Target, a putative phosphatase from Frankia: MTSAVAESGGARTPAAVLFDMDGLLVDTERLWTRAQEDLAAHLGGVFTPEIKAALMGRGPDTALHLMLSLLGVDGSRFDEAARFVMGRIVELFAAPGAIVARPGAVDLLDALAAQGVPLALVSSSARVLMDHVLGAVGAARFQVSVAGDEVVHGKPDPEPYLRASRLLAAPPARCVVLEDSASGATAGLAAGCVTVLVPSTPRPPDVPADAVVPSLADVTPAWLAALVDRRTPREG

Starting minibinder, 78 residues: MEELGVFFFSSEEELRELLKENQDLVKMSPEELFEELKPHISYGPPSEVERTVDGTKYSVAVYRDGFFRYLYIRRIRR

Backbone model:
Amino acid sequence: MTSAVAESGGARTPAAVLFDMDGLLVDTERLWTRAQEDLAAHLGGVFTPEIKAALMGRGPDTALHLMLSLLGVDGSRFDEAARFVMGRIVELFAAPGAIVARPGAVDLLDALAAQGVPLALVSSSARVLMDHVLGAVGAARFQVSVAGDEVVHGKPDPEPYLRASRLLAAPPARCVVLEDSASGATAGLAAGCVTVLVPSTPRPPDVPADAVVPSLADVTPAWLAALVDRRTPREG
Amino acid sequence: MEELGVFFFSSEEELRELLKENQDLVKMSPEELFEELKPHISYGPPSEVERTVDGTKYSVAVYRDGFFRYLYIRRIRR
């Protein structure tokens, strides 16, 4: 007796697609750079490309301590600096027109929704920042959102993606994670999700993602369905 | 959903002051909010107090991001 689920186009749709936010769905790097430039000016210094390079890959508290050190600013001003930069980044995210979707992002969201595919937004960013992104791209497009300050263990721990999968009632093996970063792709893989790397830089991170594509404009629901089926083949 | 305020703080006393100063943003007692929020200030997961007042749903939450704590007040539309 054949037990069939209704399908469109013959390939199974993903059970869900879980979108990273910064560098994947939206281009927010310029806003963070501007906040760091404003912080440096507030502290009486300059945020140089050399300082930016030195902070790459560090956790936010470590990066802020290092930035103060490189600017010659006493560490006793850490709380002042932290409040300044966080307040400033919230202001920058809130500015009209500040949040810009990356190429192909909105088209892909709409194409997946047309096929009834549940969507989640999963970010290392704070809830307040995520809410501004949701307001700009359309909160109704996402059934679930998971912010960085809502999990105990952030990326590269699988917790954020496991939480999104659970809230959508979508088994991780049938979910697709779209990520631009090594830590996020690692989180997706560790969660057991099909993980697609969409790099935001010319040199992609060195992670064993299930696929690498240069842009969300190259991603279609049919392609994602085929990728998921490759991981969980249909019985024939 | 409408953001009514985002306020950074470092201590229970500062949170208490913020709730009093911003009590007009929500239709809830600052003292009641403080008692519900204070167990989550120093440790544990973020917390949210949701209340419906005169048909309007409000969210008052305390989040932690590293050493940073913020009070996040939102009006949630139906």
């Amino acid at each position: 007796m054949t037990s069939a689920v209704a399908e469109s186009g013959g390939a199974r749709t993903p059970a869900a697609v879980l979108f990273d936010m910064d560098g994947l769905l939206v281009d927010t790097e310029r806003l963070w750079t501007r906040a760091q430039e404003d912080l440096a000016a507030h502290l009486g210094g300059v945020f140089t490309p050399e300082i930016k390079a030195a902070l790459m890959g560090r956790g936010p508290d470590t990066a802020l301590h290092l930035m103060l050190s490189l600017l010659g600013v006493d560490g006793s001003r850490f709380d002042e600096a932290a409040r300044f930069v966080m307040g400033r980044i919230v202001e920058l995210f809130a500015a009209p027109g500040a949040i810009v979707a990356r190429p192909g992002a909105v088209d892909l969201l709409d194409a997946l929704a047309a096929q009834g595919v549940p969507l989640a937004l999963v970010s290392s960013s704070a809830r307040v920042l995520m809410d501004h992104v949701l307001g700009a791209v359309g909160a109704a497009r996402f059934q679930v959102s998971v912010a960085g300050d809502e999990v105990v263990h952030g990326k590269p721990d699988p917790e954020p993606y496991l939480r999104a999968s659970r809230l959508l009632a979508a088994p991780p093996a049938r979910c697709v994670v779209l990520e631009d970063s090594a830590s996020g792709a690692t989180a997706g893989l560790a969660a057991g999700c099909v993980t697609v790397l969409v790099p935001s830089t010319p040199r992609p991170p060195d992670v064993p993602a299930d696929a690498v594509v240069p842009s969300l404009a190259d991603v279609t629901p049919a392609w994602l369905a085929a990728l998921v089926d490759r991981r969980t083949p249909r019985e024939g | 959903m409408e953001e009514l305020g985002v306020f950074f703080f470092s201590s229970e006393e500062e949170l208490r002051e913020l709730l009093k100063e911003n009590q007009d943003l929500v239709k809830m007692s600052p003292e009641e909010l403080f008692e519900e929020l204070k167990p989550h200030i120093s440790y544990g997961p973020p917390s949210e107090v949701e209340r419906t007042v005169d048909g309007t749903k409000y969210s008052v939450a305390v989040y932690r991001d590293g050493f940073f704590r913020y009070l996040y007040i939102r009006r949630i539309r139906r």

The target site combined hydrophobic and charged surfaces. Its helices presented Phe78, Ala82, Met86 and Val128 among Asp61, Arg83, Arg127, Asp131 and His132, while loops supplied Ala126 and the acidic stretch from Gly148 to Val152. Every structure and binding outcome described here was computed, and none was measured.

The first variant, Tyr72Arg, had a severely compromised predicted affinity. In the binder's fourth strand, Tyr72 had rested against the target's Arg127, Val128 and Asp131 and hydrogen-bonded to Asp131. With arginine, the complex could not be modelled reliably. Arginine could in principle pair with the aspartate, but it removed the aromatic ring and probably brought a positive charge too near Arg127.

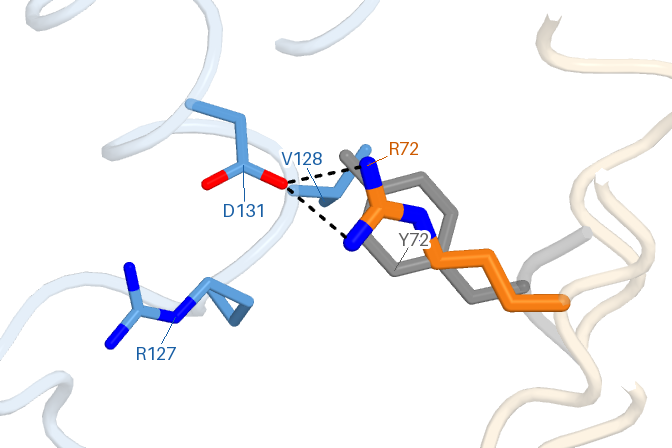
Tyr72Arg beside target Arg127, Val128 and Asp131, with the old side chain gray, the new one orange and target residues blue. These views use one predicted model apiece and draw its polar contacts as dashes; the text counts only contacts that most of the models share.

The Pro45Asn form of the binder was predicted to grip the target more tightly, and it became the running best. The loop proline had made no lasting contact, whereas asparagine grazed the target's Asp149 and Val152. Such light contact explained little, although removing proline's backbone constraint may have helped the loop settle.

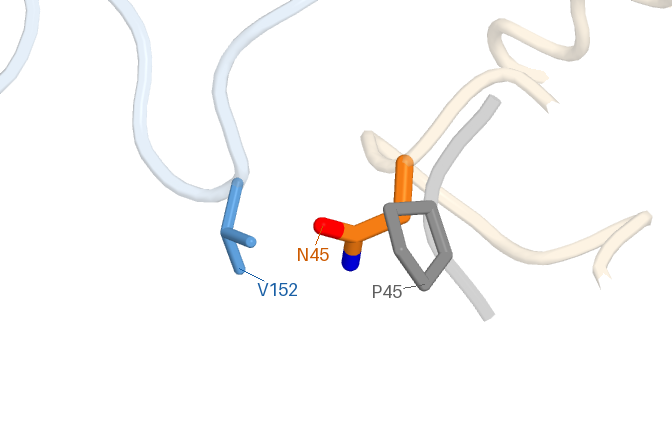
Pro45Asn near target Val152.

Val6Tyr together with Tyr72Arg was strongly unfavorable for predicted binding. Val6, in the binder's first strand, had shared the target's Val128 with Tyr72, and the variant had no dependable binding arrangement. Because Tyr72Arg had been as damaging alone, the effect of the larger residue at position 6 remained unknown.

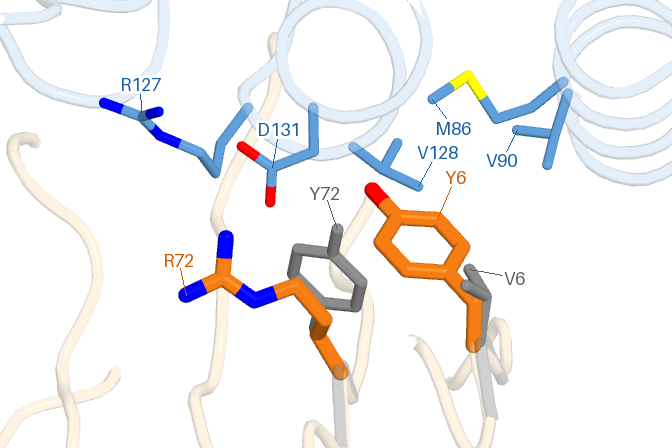
Val6Tyr and Tyr72Arg overlaid on the earlier pose, with target Met86, Val90, Arg127, Val128 and Asp131.

Tyr70Ile was, in short, far worse in the prediction. Tyr70, in the binder's fourth strand, had lain against the target's Ala126 and Val128 and hydrogen-bonded to Asp149 and to the backbone of Arg127 and Val128. Isoleucine kept the hydrophobic character but offered neither a ring nor a hydroxyl, which probably explained why no convincing complex emerged.

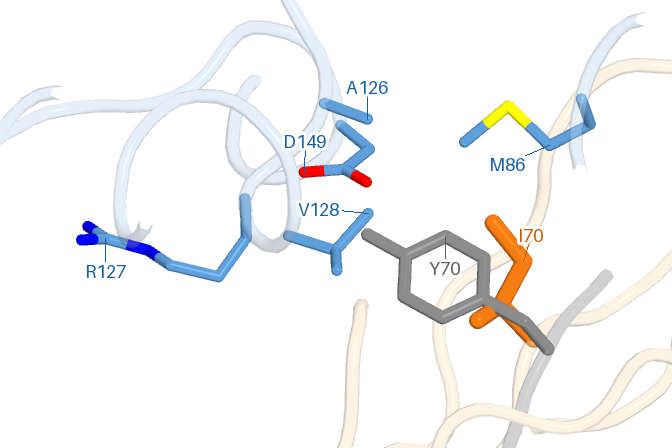
Tyr70Ile overlaid on the earlier pose, with target Met86, Ala126, Arg127, Val128 and Asp149.

The Tyr70Trp variant showed much poorer predicted binding, and its placement on the target was also uncertain. Tryptophan was aromatic and could donate a hydrogen bond, but it was bulkier and carried its donor elsewhere. Taken with isoleucine, this suggested that the site required tyrosine's particular shape and hydroxyl position.

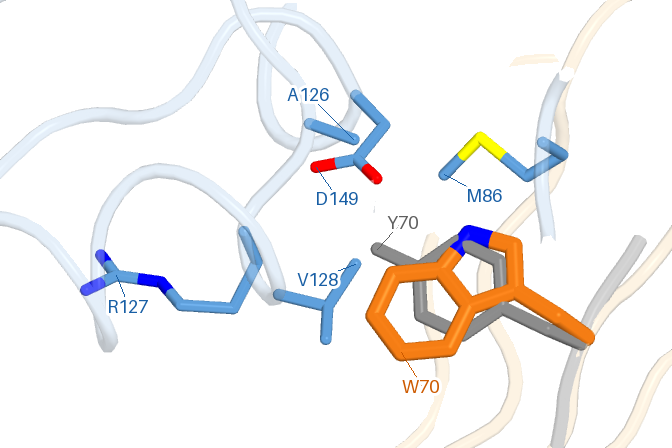
Tyr70Trp overlaid on the earlier pose, with target Met86, Ala126, Arg127, Val128 and Asp149.

Upon Gly44Leu and Phe67Met, the complex was predicted to form less readily. Both edits lay in binder loops. Gly44 had brushed the target from Asp149 to Val152, while leucine leaned on Val152 alone. Phe67 had contacted Pro60, Asp61, Leu64, Phe78 and Ala82, with a backbone hydrogen bond to Asp61, and methionine retained only Phe78. Either the loss of glycine's flexibility or the reduced packing could have been responsible.

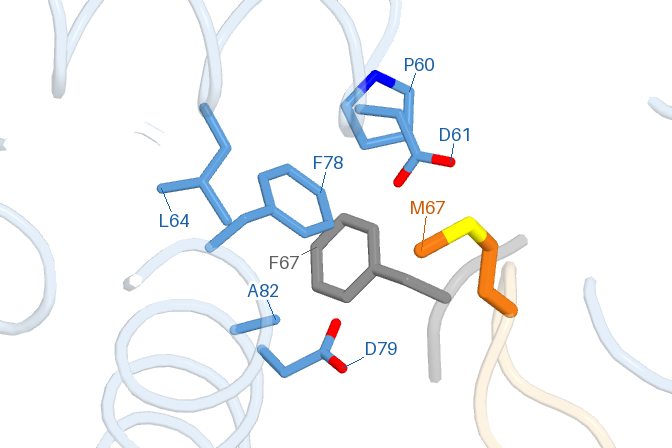
Phe67Met with target Pro60, Asp61, Leu64, Phe78 and Ala82.

Predicted affinity for Tyr63Glu with Tyr70Trp fell steeply, leaving no trustworthy model of the complex. Tyr63, in the binder's third strand, had covered the target's Arg127, Asp149 and Glu150. Glutamate there might have been repelled by the acidic pair, but Tyr70Trp alone was enough to account for the result.

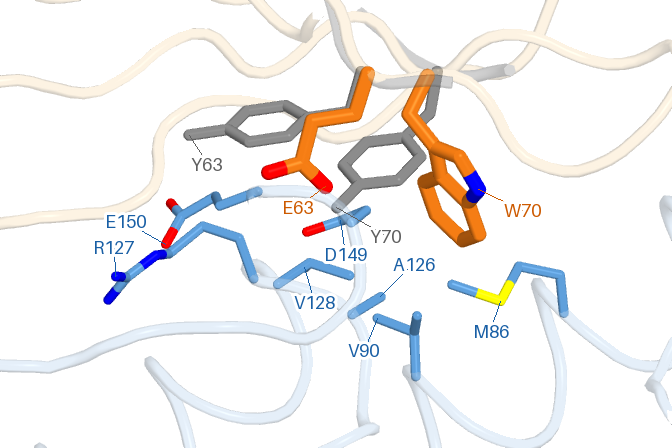
Tyr63Glu and Tyr70Trp overlaid on the earlier pose, with target Ala126, Arg127, Val128, Asp149 and Glu150.

The Glu14Trp form was expected to hold the target far less tightly. Glu14, in the binder's first helix, had formed a salt bridge with the target's Arg83. With a large neutral ring in its place, the binder could not be positioned reliably, suggesting that the charge pair mattered or that tryptophan did not fit.

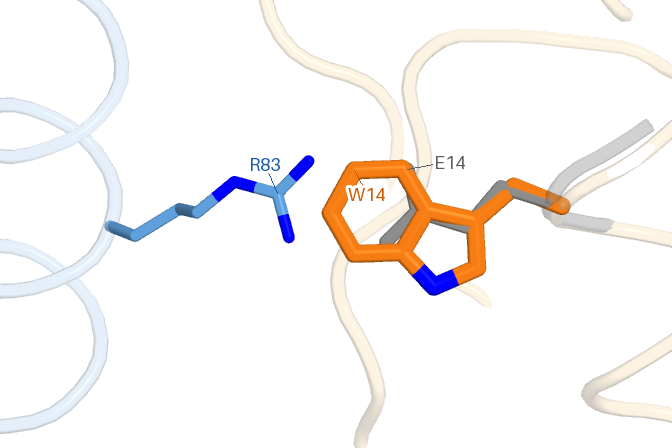
Glu14Trp overlaid on the earlier pose, with target Arg83.

Tyr72His was highly unfavorable for the modelled interaction, and no well-defined complex resulted. Histidine offered a ring and hydrogen bonding, but it was shorter and more polar than tyrosine. Like arginine, it apparently could not both cover the target's Val128 and bond to Asp131 as tyrosine had.

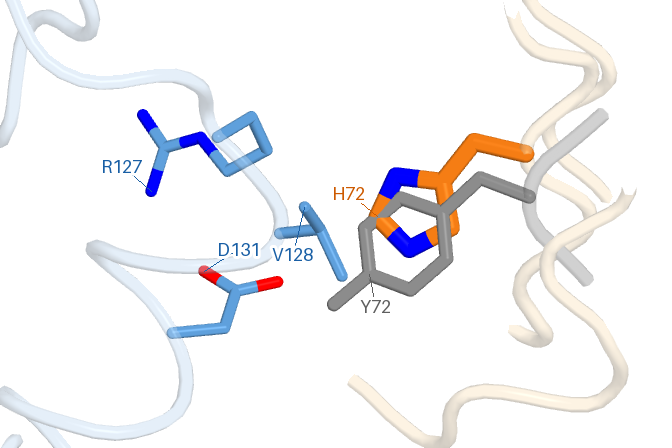
Tyr72His with target Arg127, Val128 and Asp131.

In a word, the prediction for Asn45Tyr with Phe67Leu was neutral, and the running best stood. Tyr45 rested on the target's Val152, which asparagine had only skimmed, while Leu67 kept Asp61 and Phe78 but lost phenylalanine's other contacts. The edits may have offset each other, or both may have mattered little.

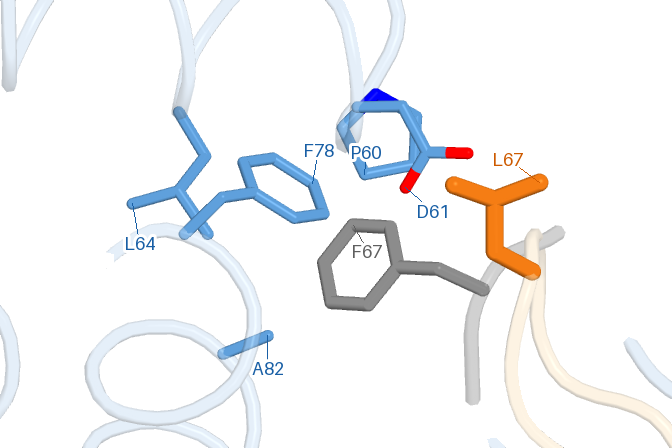
Phe67Leu with target Pro60, Asp61, Leu64, Phe78 and Ala82.

The variant combining Arg64Lys and Tyr72Arg showed far poorer computed binding, with no credible bound arrangement. Arg64, in the binder's third strand, had only glanced off the target's Asp149, and lysine preserved its charge. Losing the Tyr72 contacts was again a sufficient explanation.

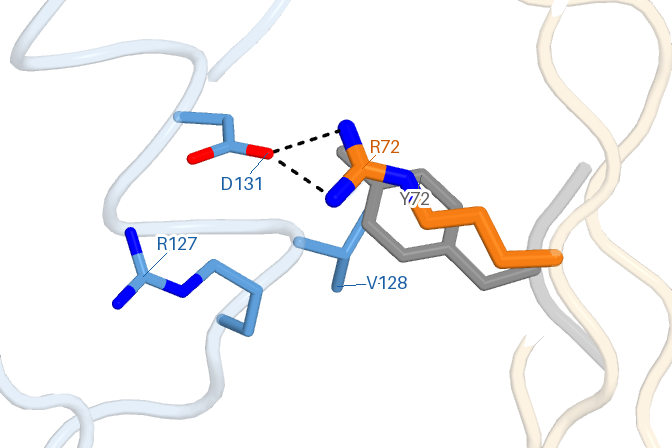
Tyr72Arg with target Arg127, Val128 and Asp131.

With Arg64Ser and Phe68Tyr, the complex was expected to form much less readily, and its geometry could not be established. Serine removed the binder's positive charge near the target's Asp149. Phe68, in the fourth strand, had pressed against Met86, where an added hydroxyl may have been crowded or poorly solvated. Neither edit was tested alone.

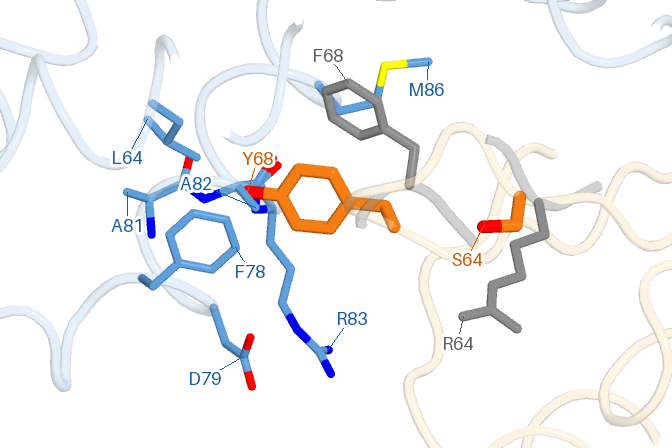
Arg64Ser and Phe68Tyr overlaid on the earlier pose, with target Phe78, Ala82, Arg83 and Met86.

The predicted affinity of Phe67Ala was essentially unaltered, so the edit was not kept. Alanine retained only the contact with the target's Phe78, while elsewhere the binder's Tyr43 settled against Val152. Despite its broad contacts, the ring at position 67 thus seemed dispensable. This cast suspicion on Gly44Leu in the earlier pairing with Phe67Met, without proving it responsible.

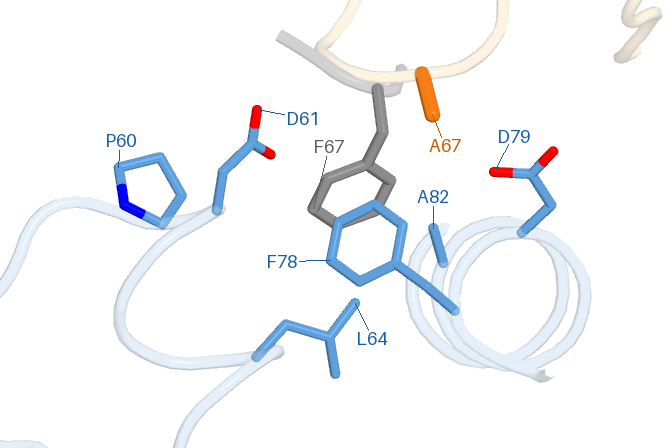
Phe67Ala with target Pro60, Asp61, Leu64, Phe78 and Ala82.

The form carrying Glu35Lys and His40Asp was predicted to bind more tightly and became the running best. Position 35 lay in the binder's second helix and position 40 in a loop, and neither made persistent contact with the target before or after. The contacts did not explain the gain, which could not be assigned to either edit.

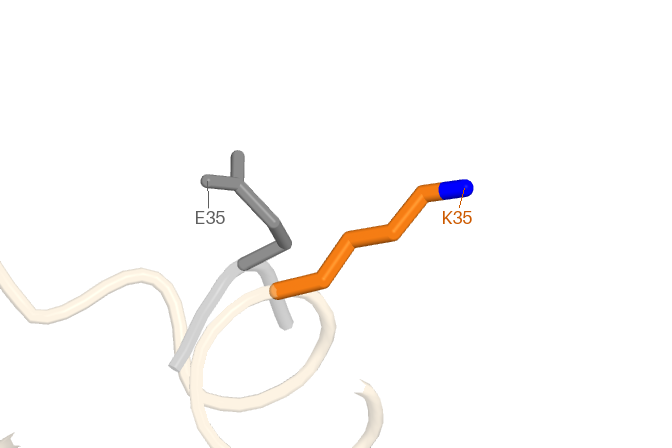
Glu35Lys, with no target residue near enough to be drawn.

Phe68Val was favorable for predicted binding and was carried forward. Valine preserved the contacts that phenylalanine had made with the target's Ala82 and Met86 in the running best, and the binder's Asp65 gained contact with Ala126. A compact, branched residue suits a strand and may have let the surfaces approach more closely. That reading was consistent with the poor result of the variant containing the larger Tyr68.

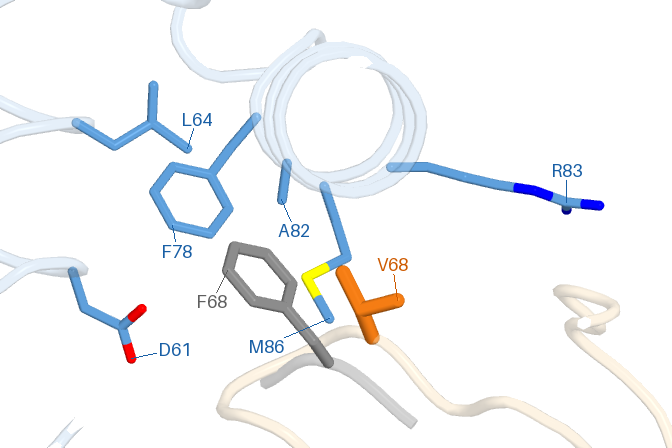
Phe68Val with target Phe78, Ala82, Arg83 and Met86.

Tyr43His with Asp65Ser was, in a word, better by prediction, and both edits were kept. The binder's loop residue Tyr43 had lightly touched the target's Val151 and Val152, whereas histidine hydrogen-bonded to the Gly148 backbone and lay against Asp149. In the third strand, Ser65 contacted Asp149 where aspartate had contacted Ala126. The new hydrogen bond and the removal of a negative charge near an acidic loop were both plausible contributors.

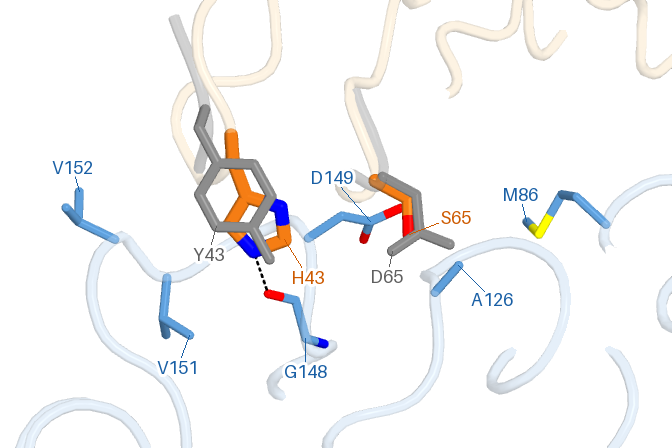
Tyr43His and Asp65Ser with target Ala126, Gly148, Asp149, Val151 and Val152.

This last variant was the best overall, with a confidently modelled interface and far better predicted binding than the start. It carried Glu35Lys, His40Asp, Tyr43His, Pro45Asn, Asp65Ser and Phe68Val.

Final sequence: MEELGVFFFSSEEELRELLKENQDLVKMSPEELFKELKPDISHGNPSEVERTVDGTKYSVAVYRSGFVRYLYIRRIRR

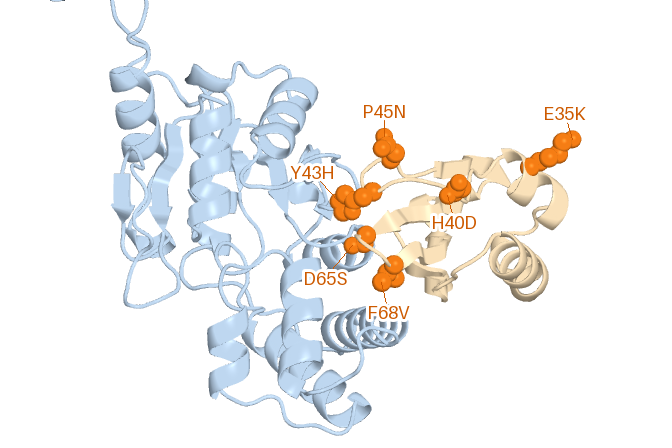
The final complex, with the target pale blue, the binder pale orange and side chains that differ from the start as orange spheres.

The predictions favored a binder that kept Tyr70 and Tyr72, whose rings covered the surface around the target's Val128 while their hydroxyls could reach Asp149 and Asp131. They also favored Glu14 opposite the target's Arg83, and a compact hydrophobic residue, valine, at position 68 against Ala82 and Met86. Along the target's acidic loop, the preferred binder presented polar residues without negative charge, His43, Asn45 and Ser65, and retained Gly44, whose backbone hydrogen-bonded to Asp149 in the final model. The binder's Val6, Phe8 and Tyr63 added packing and Arg74 a salt bridge to Asp131, although none was tested alone, and position 67 tolerated even alanine. The predictions argued most strongly against replacing Tyr70 or Tyr72, even with another aromatic residue, and against exchanging Glu14 for a bulky neutral side chain.